A nanobody against ketohydroxyglutarate aldolase

The target is ketohydroxyglutarate aldolase from Actinokineospora, possibly just one domain of it.

Target sequence: MSEDPVERVLVVLADSGLARLPEVVAGLEAAGLRVDEVLDSVGVISGAVAVDAVSALAEVDGVEAIEPITTFQLPEPGSDVQ

Starting nanobody: QVQLVETGGGLVQAGGSLRLSCAASGRTEDILLMAWFRQAPGTEREFVALIFRSGTTKYADSVKGRFVISRDNDKNMAYLQMNSLKSEDTAIYYCGALVLLGFNPYEPARYELYWGQGTQVTVSS

In silico complex, binder last:
């Protein structure tokens, strides 16, 4: 299986995205975001995503910006931890 | 384990300006963003502005074009320049910091929003 380096991000919502929050969350999940928390009071969604999918998150309608936090790799069965 | 202290509040005439400061101390390397919120009597705490460590900002619609948030990463300070103040801006202004508490690769990351004690801004007509 592939090595899947994962990045934790804060997804910054545009005002239009806050108005359509369930749709934006669904779009982010479809683009590969595992949602940790919806921080609607500050207009951000936190989560984890494969590094090579980060650009797809930025294209989701209602997203203003992607703010990376950390990068880590998930271990695979029988592989070295990265 | 982050402490936040606001300064700069006071009484100002409508149309005037104030600059608020927020000093962060403690485990400041874990702060992901700093923010300003406000609360008038009888209301819920309302988002005003935030700034990420990267310098990316976001504003509430009610303050866009009038308020400017900034930060000094070396000093762990956040600032709120408030211009063209209106009576409806009267509130206690709170500094907030979103802190990454911890994570592991198998569980969702944990966050906490810390608050300062607040500083009063009063805009008189």
């Amino acid at each position: 299986m592939s090595e899947d380096p994962v990045e934790r991000v804060l997804v910054v919502l545009a005002d239009s995205g806050l108005a359509r929050l369930p749709e934006v969350v669904a779009g982010l999940e479809a683009a590969g975001l595992r949602v940790d928390e919806v921080l609607d009071s500050v207009g951000v969604i936190s989560g984890a995503v494969a590094v090579d999918a980060v650009s797809a998150l930025a294209e989701v309608d209602g997203v203003e910006a992607i703010e990376p936090i950390t990068t880590f790799q998930l271990p695979e069965p029988g592989s070295d931890v990265q | 384990q982050v402490q936040l202290v606001e300064t700069g509040g006071g009484l100002v005439q409508a149309g005037g300006s104030l600059r608020l400061s927020c000093a962060a101390s403690g485990r400041t390397e874990d702060i992901l963003l700093m923010a300003w919120f406000r609360q008038a009597p009888g209301t819920e705490r309302e988002f005003v502005a935030l700034i990420f460590r990267s310098g990316t900002t976001k504003y509430a619609d009610s303050v866009k074009g009038r308020f400017v948030i900034s930060r000094d990463n070396d000093k762990n300070m956040a600032y709120l320049q408030m211009n063209s103040l209106k009576s409806e801006d009267t509130a206690i202004y709170y500094c907030g910091a979103l802190v990454l508490l911890g994570f592991n690769p198998y569980e969702p990351a944990r966050y906490e929003l810390y608050w300062g004690q607040g500083t009063q801004v009063t805009v008189s007509s």

The site is a face of strands and loops. Its hydrophobic residues include L10, V12, L39, V42 and I69, accompanied by the charged R8, D15, E37 and E67. Numbering is sequential along each chain and follows no antibody scheme. Every structure and outcome here is computed, and none is measured. Each candidate carries swaps in the binder and is compared with the reference, the best design so far.

1. Should F103A go into the affinity-maturation round? It is optional, since predicted binding seems unaffected. The binder's F103, in CDR3, rests against the target's R8, T70 and F72, and alanine keeps only F72. The binder's P105 and Y106 also lose their contacts, so this stretch of loop apparently contributes little. We keep the starting design.

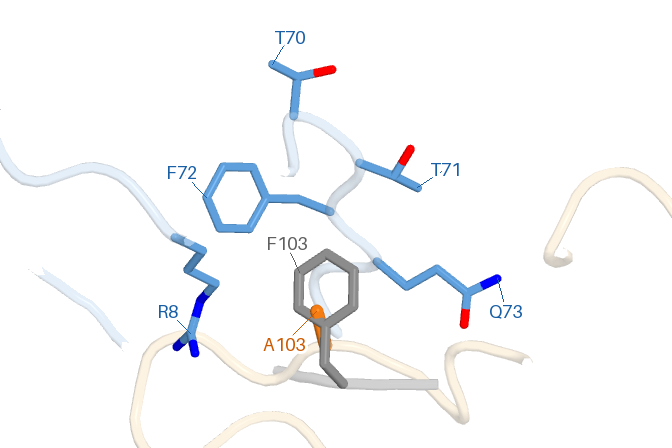
F103A, with the old side chain in gray, the new one in orange and the target's R8, T70 and F72 in blue. These views use one predicted model apiece and draw its polar contacts as dashes; a bond that most other predictions lack is treated as absent in the text.

2. How does L50N/L98R/Y106S affect recognition of the target? Predicted recognition suffers badly. In the reference, the binder's L50 (CDR2) meets the target's V42, while L98 and Y106 (CDR3) meet the target's L39 and P75. The candidate cannot be placed reliably, so we have no new contacts to read. Polar or charged groups may suit these nonpolar partners poorly, but we cannot single out a swap.

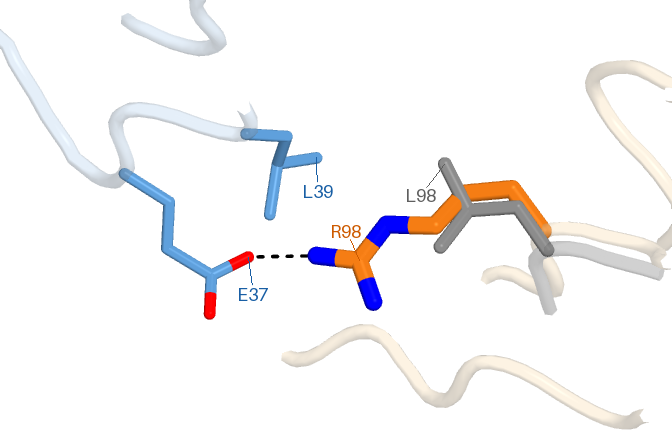
L98R beside the target's E37 and L39.

3. Is complex formation favoured or disfavoured by Y59I? Favoured, in the prediction, and this becomes the reference. Neither side chain at this CDR2 position touches the target steadily. Nearby, however, the binder's K58 gains a salt bridge to the target's D15, and the binder's D61 a backbone hydrogen bond to the same residue. Some CDR3 contacts also change. The benefit is presumably indirect, perhaps through the way CDR2 settles.

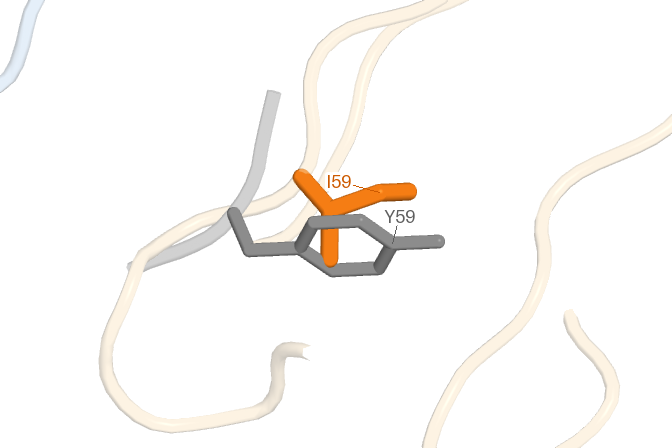
Y59I, with no target residue near enough to draw.

4. Will Y111W let the binder engage the target more strongly? No, less strongly, according to the prediction. The CDR3 tyrosine lies against the target's S46. Tryptophan adds a hydrogen bond there and reaches the target's L10, L39 and I69 as well. These richer contacts do not explain the loss, though the double ring may be too bulky to sit comfortably.

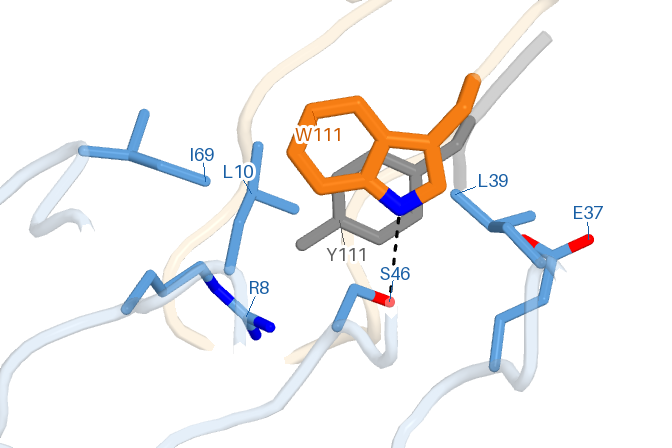
Y111W among the target's L10, L39, S46 and I69.

5. For binding, is Y106W an improvement or a regression? Neither; it is predicted to perform on par. This CDR3 tyrosine has no lasting contact in the reference, and tryptophan only grazes the target's L74 and P75. A larger ring probably has little to offer at the fringe, and the reference stands.

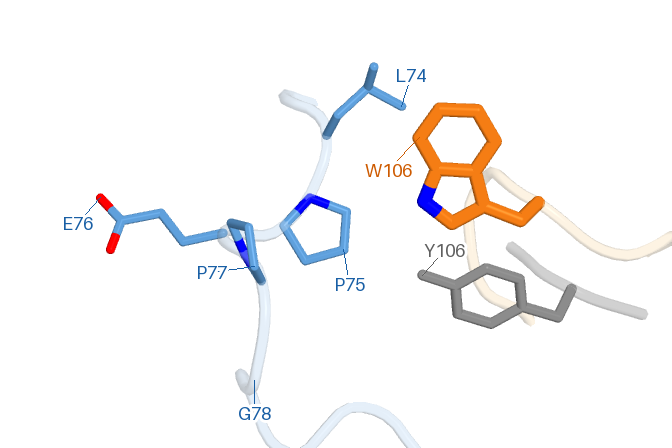
Y106W near the target's L74 and P75.

6. Should F52Y/F103W/Y106H go forward? No; it seems to undermine predicted binding severely. The binder's F52, in CDR2, sits on the target's L10, V12 and E67, and tyrosine adds V44. In CDR3, W103 still meets the target's R8, and H106 makes no stable contact. The pose shifts, and the binder's D61 loses its backbone hydrogen bond to the target's D15. A hydroxyl among hydrophobic residues is a plausible cause, but this candidate cannot establish that.

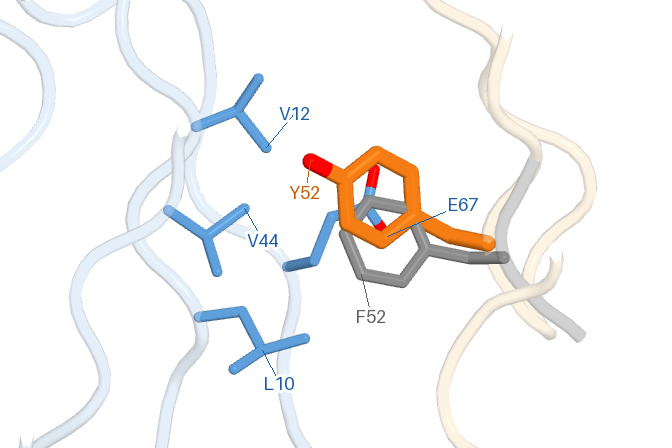
F52Y with the target's L10, V12, V44 and E67.

7. What does L32Q do to recognition? Predicted recognition improves, and we have a new reference. The CDR1 leucine touches the target's L10 and I69. Glutamine keeps L10, trades I69 for T70, and hydrogen-bonds to the T70 backbone. It seems to suit this spot because its stem can pack while its amide finds a polar partner. The binder's E29 also reaches the target's F72, and the binder's N104 gains a backbone hydrogen bond to the target's R8.

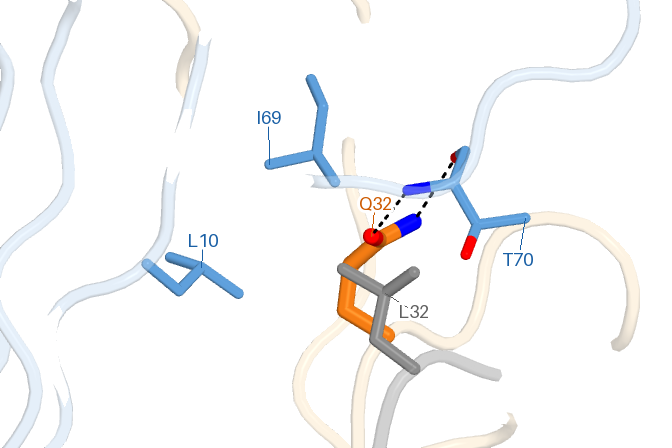
L32Q beside the target's L10, I69 and T70.

8. Does F103L favour or disfavour complex formation? Neither; predicted formation is unaffected. The binder's F103 now lies against the target's R8, I69, T71 and L74, of which leucine retains R8 and I69. As with alanine, the ring appears dispensable, but the reference keeps it.

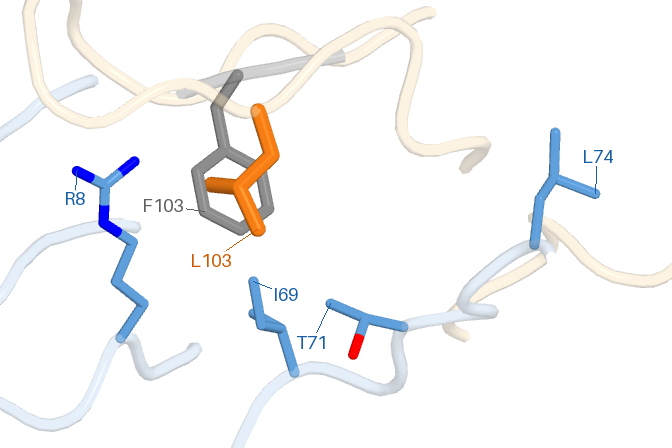
F103L with the target's R8, I69, T71 and L74.

9. Will Y111H make the binder engage more strongly? No, about as strongly, in the model. Tyrosine now rests on the target's L10, L39 and S46. Histidine keeps L39 and hydrogen-bonds to the target's E37, including through the backbone. The polar gain may offset the lost packing, and we stay with the reference.

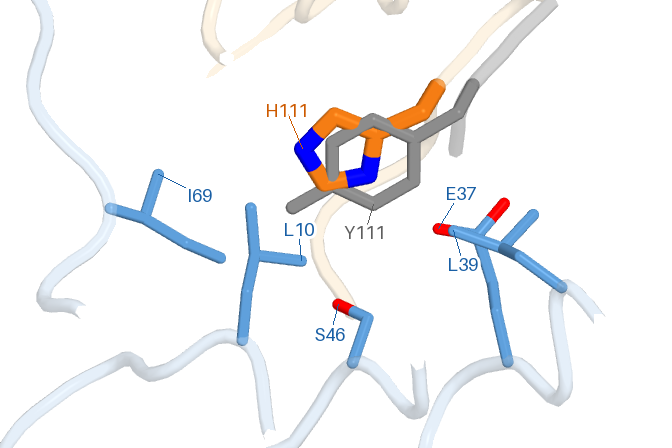
Y111H near the target's L10, E37, L39 and S46.

10. Is D30S/K58R/Y111F an improvement or a regression in binding? A predicted improvement, and it becomes the reference. In CDR1, serine brushes the target's Q73, where aspartate had no steady partner. In CDR2, arginine preserves lysine's packing on the target's V12, hydrogen bond to the L13 backbone and salt bridge to D15. It packs less widely but adds a hydrogen bond to the target's V42 backbone, as its branched, donor-rich tip allows. F111 keeps tyrosine's packing and adds the target's I69, a natural partner for a nonpolar ring. The credit belongs to the set.

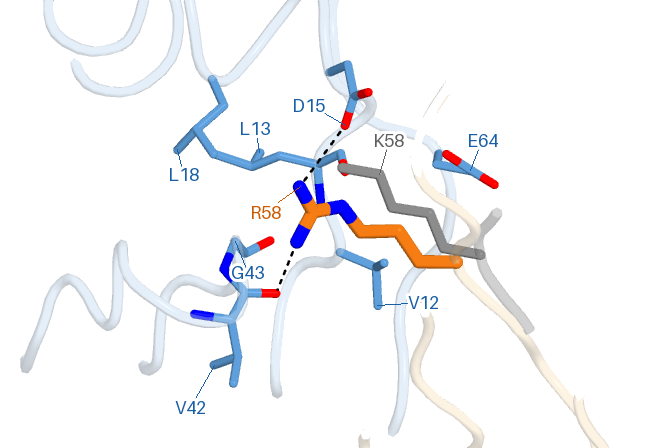
K58R with the target's V12, L13, D15 and V42.

11. Should L50N/F52L/L100V enter affinity maturation? No; predicted binding falls sharply. The binder's N50 exchanges packing on the target's V42 for a hydrogen bond to its backbone, while the binder's R58 loses its own bond there. L52 no longer reaches the target's L10, though V100, in CDR3, still meets the target's I69. Thinner hydrophobic cover may be responsible. Both candidates containing L50N fare badly, but neither isolates it.

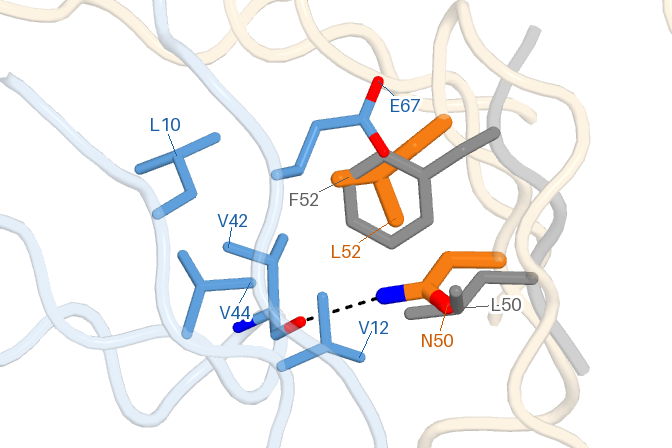
F52L and L50N beside the target's L10, V12, V42 and E67.

12. How does recognition respond to L50F/R58Y/F103N? It is predicted to suffer. F50 spreads from the target's V42 onto V12 and V44. Y58 hydrogen-bonds to the target's E67 but gives up the D15 salt bridge and the bonds to the L13 and V42 backbones. N103 leaves the target's R8 and bonds to the F72 backbone. The pose shifts, and the new contacts apparently fail to replace the old.

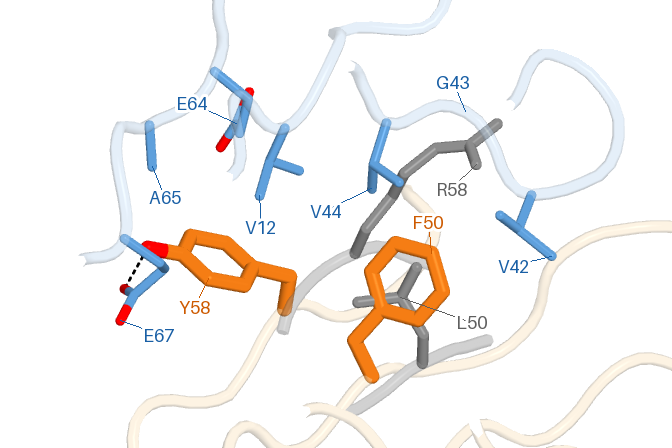
R58Y and L50F with the target's V12, V42, V44, E64 and E67.

13. Is the complex favoured or disfavoured by L33Y/R58H/L100M? Strongly disfavoured, in the prediction. Y33, in CDR1, presses on the target's V42 and V44, which leucine only skims, and M100 adds the target's T71 to I69. The shorter, mostly neutral H58 touches the target's V12 and E64 but loses arginine's salt bridge and hydrogen bonds. The binder's D61 also leaves the target's D15. Losing that polar network is a likely cost, although crowding by Y33 could contribute.

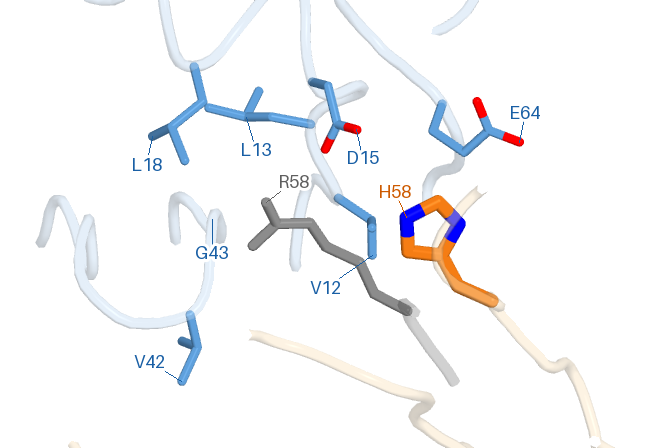
R58H near the target's V12, L13, D15, V42 and E64.

14. Will F111G let the binder hold the target more strongly? No, less strongly, by the prediction. Phenylalanine covers the target's L10, L39, S46 and I69, whereas glycine offers only a backbone hydrogen bond to E37. The pose shifts, and the binder's F103 leaves the target's R8. With tryptophan also worse, and histidine level with tyrosine, we can infer that a single ring is about the size this position needs.

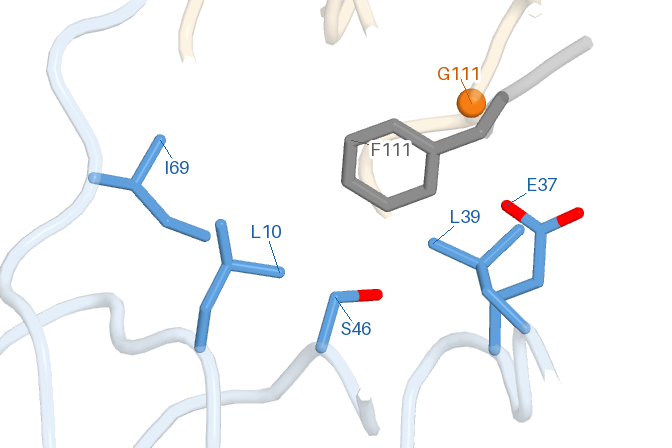
F111G among the target's L10, E37, L39, S46 and I69.

15. Does S54T/F111V/L113I improve binding or set it back? It is a large predicted regression. T54, in CDR2, keeps serine's hydrogen bond to the target's E67, and I113, in CDR3, stays on the target's V42. V111 gains a backbone hydrogen bond to the target's E37 but packs only against L39, and the binder's L50 loses the target's V42. The missing ring is a reasonable suspect, yet glycine alone costs less, so the other swaps may matter too.

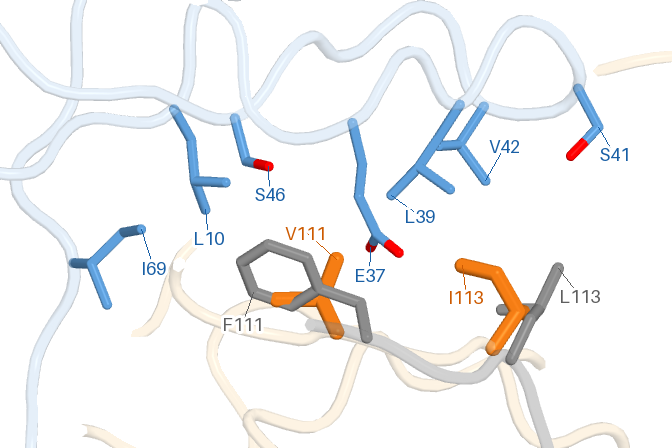
F111V and L113I with the target's L10, E37, L39, V42 and I69.

16. Should F52Y, on its own, go into affinity maturation? No; it seems to undermine predicted binding heavily. Tyrosine again keeps the target's L10, V12 and E67 and adds V44, and again the binder's D61 loses its bond to the target's D15. Here the swap is isolated, so an added hydroxyl suffices for a large loss. Burying it among hydrophobic side chains probably costs solvation or displaces CDR2.

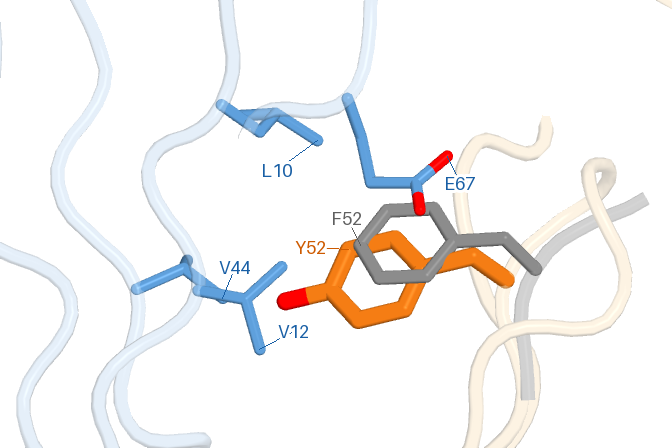
F52Y against the target's L10, V12, V44 and E67.

The best design is therefore candidate 10, which carries D30S/L32Q/K58R/Y59I/Y111F and is predicted to bind far better than the start, with a confidently modelled interface.

Final sequence: QVQLVETGGGLVQAGGSLRLSCAASGRTESIQLMAWFRQAPGTEREFVALIFRSGTTRIADSVKGRFVISRDNDKNMAYLQMNSLKSEDTAIYYCGALVLLGFNPYEPARFELYWGQGTQVTVSS

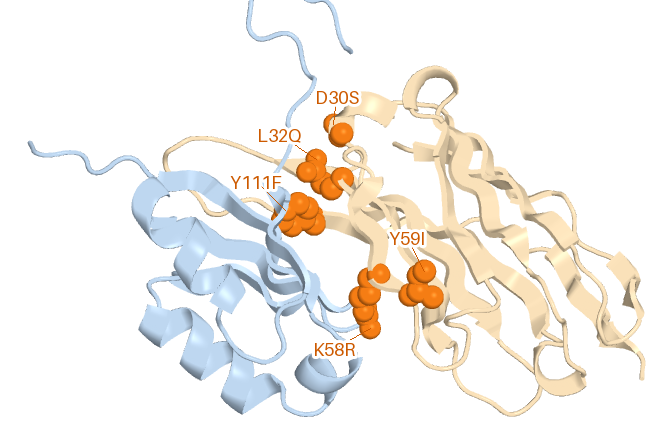
The final complex, with the target in pale blue, the binder in pale orange and the side chains changed from the start as orange spheres.

What, then, does this target want? The predictions favour a hydrophobic centre of closely matched size. That means phenylalanine at binder position 52, over the target's L10 and V12, and a single ring at binder position 111, against the target's L10, L39, S46 and I69. The binder's L50, L98, L100 and L113 complete the cover of the target's V42, L39 and I69, though none is tested alone.

Around that centre, the predictions favour polar groups with definite partners. The binder's Q32 bonds to the target's T70 backbone, and its S54 and T56 to the target's E67. A long, positive side chain at binder position 58 reaches the target's D15 and nearby backbone, apparently helped by isoleucine next door at 59. The CDR3 backbone holds the target's R8, while the side chains at binder positions 103 and 106 tolerate some change.

The predictions argue against tyrosine at binder position 52 and against tryptophan or glycine at 111. Less certainly, they also disfavour asparagine at 50 and giving up the charge at 58. Extra contacts alone do not promise better predicted binding.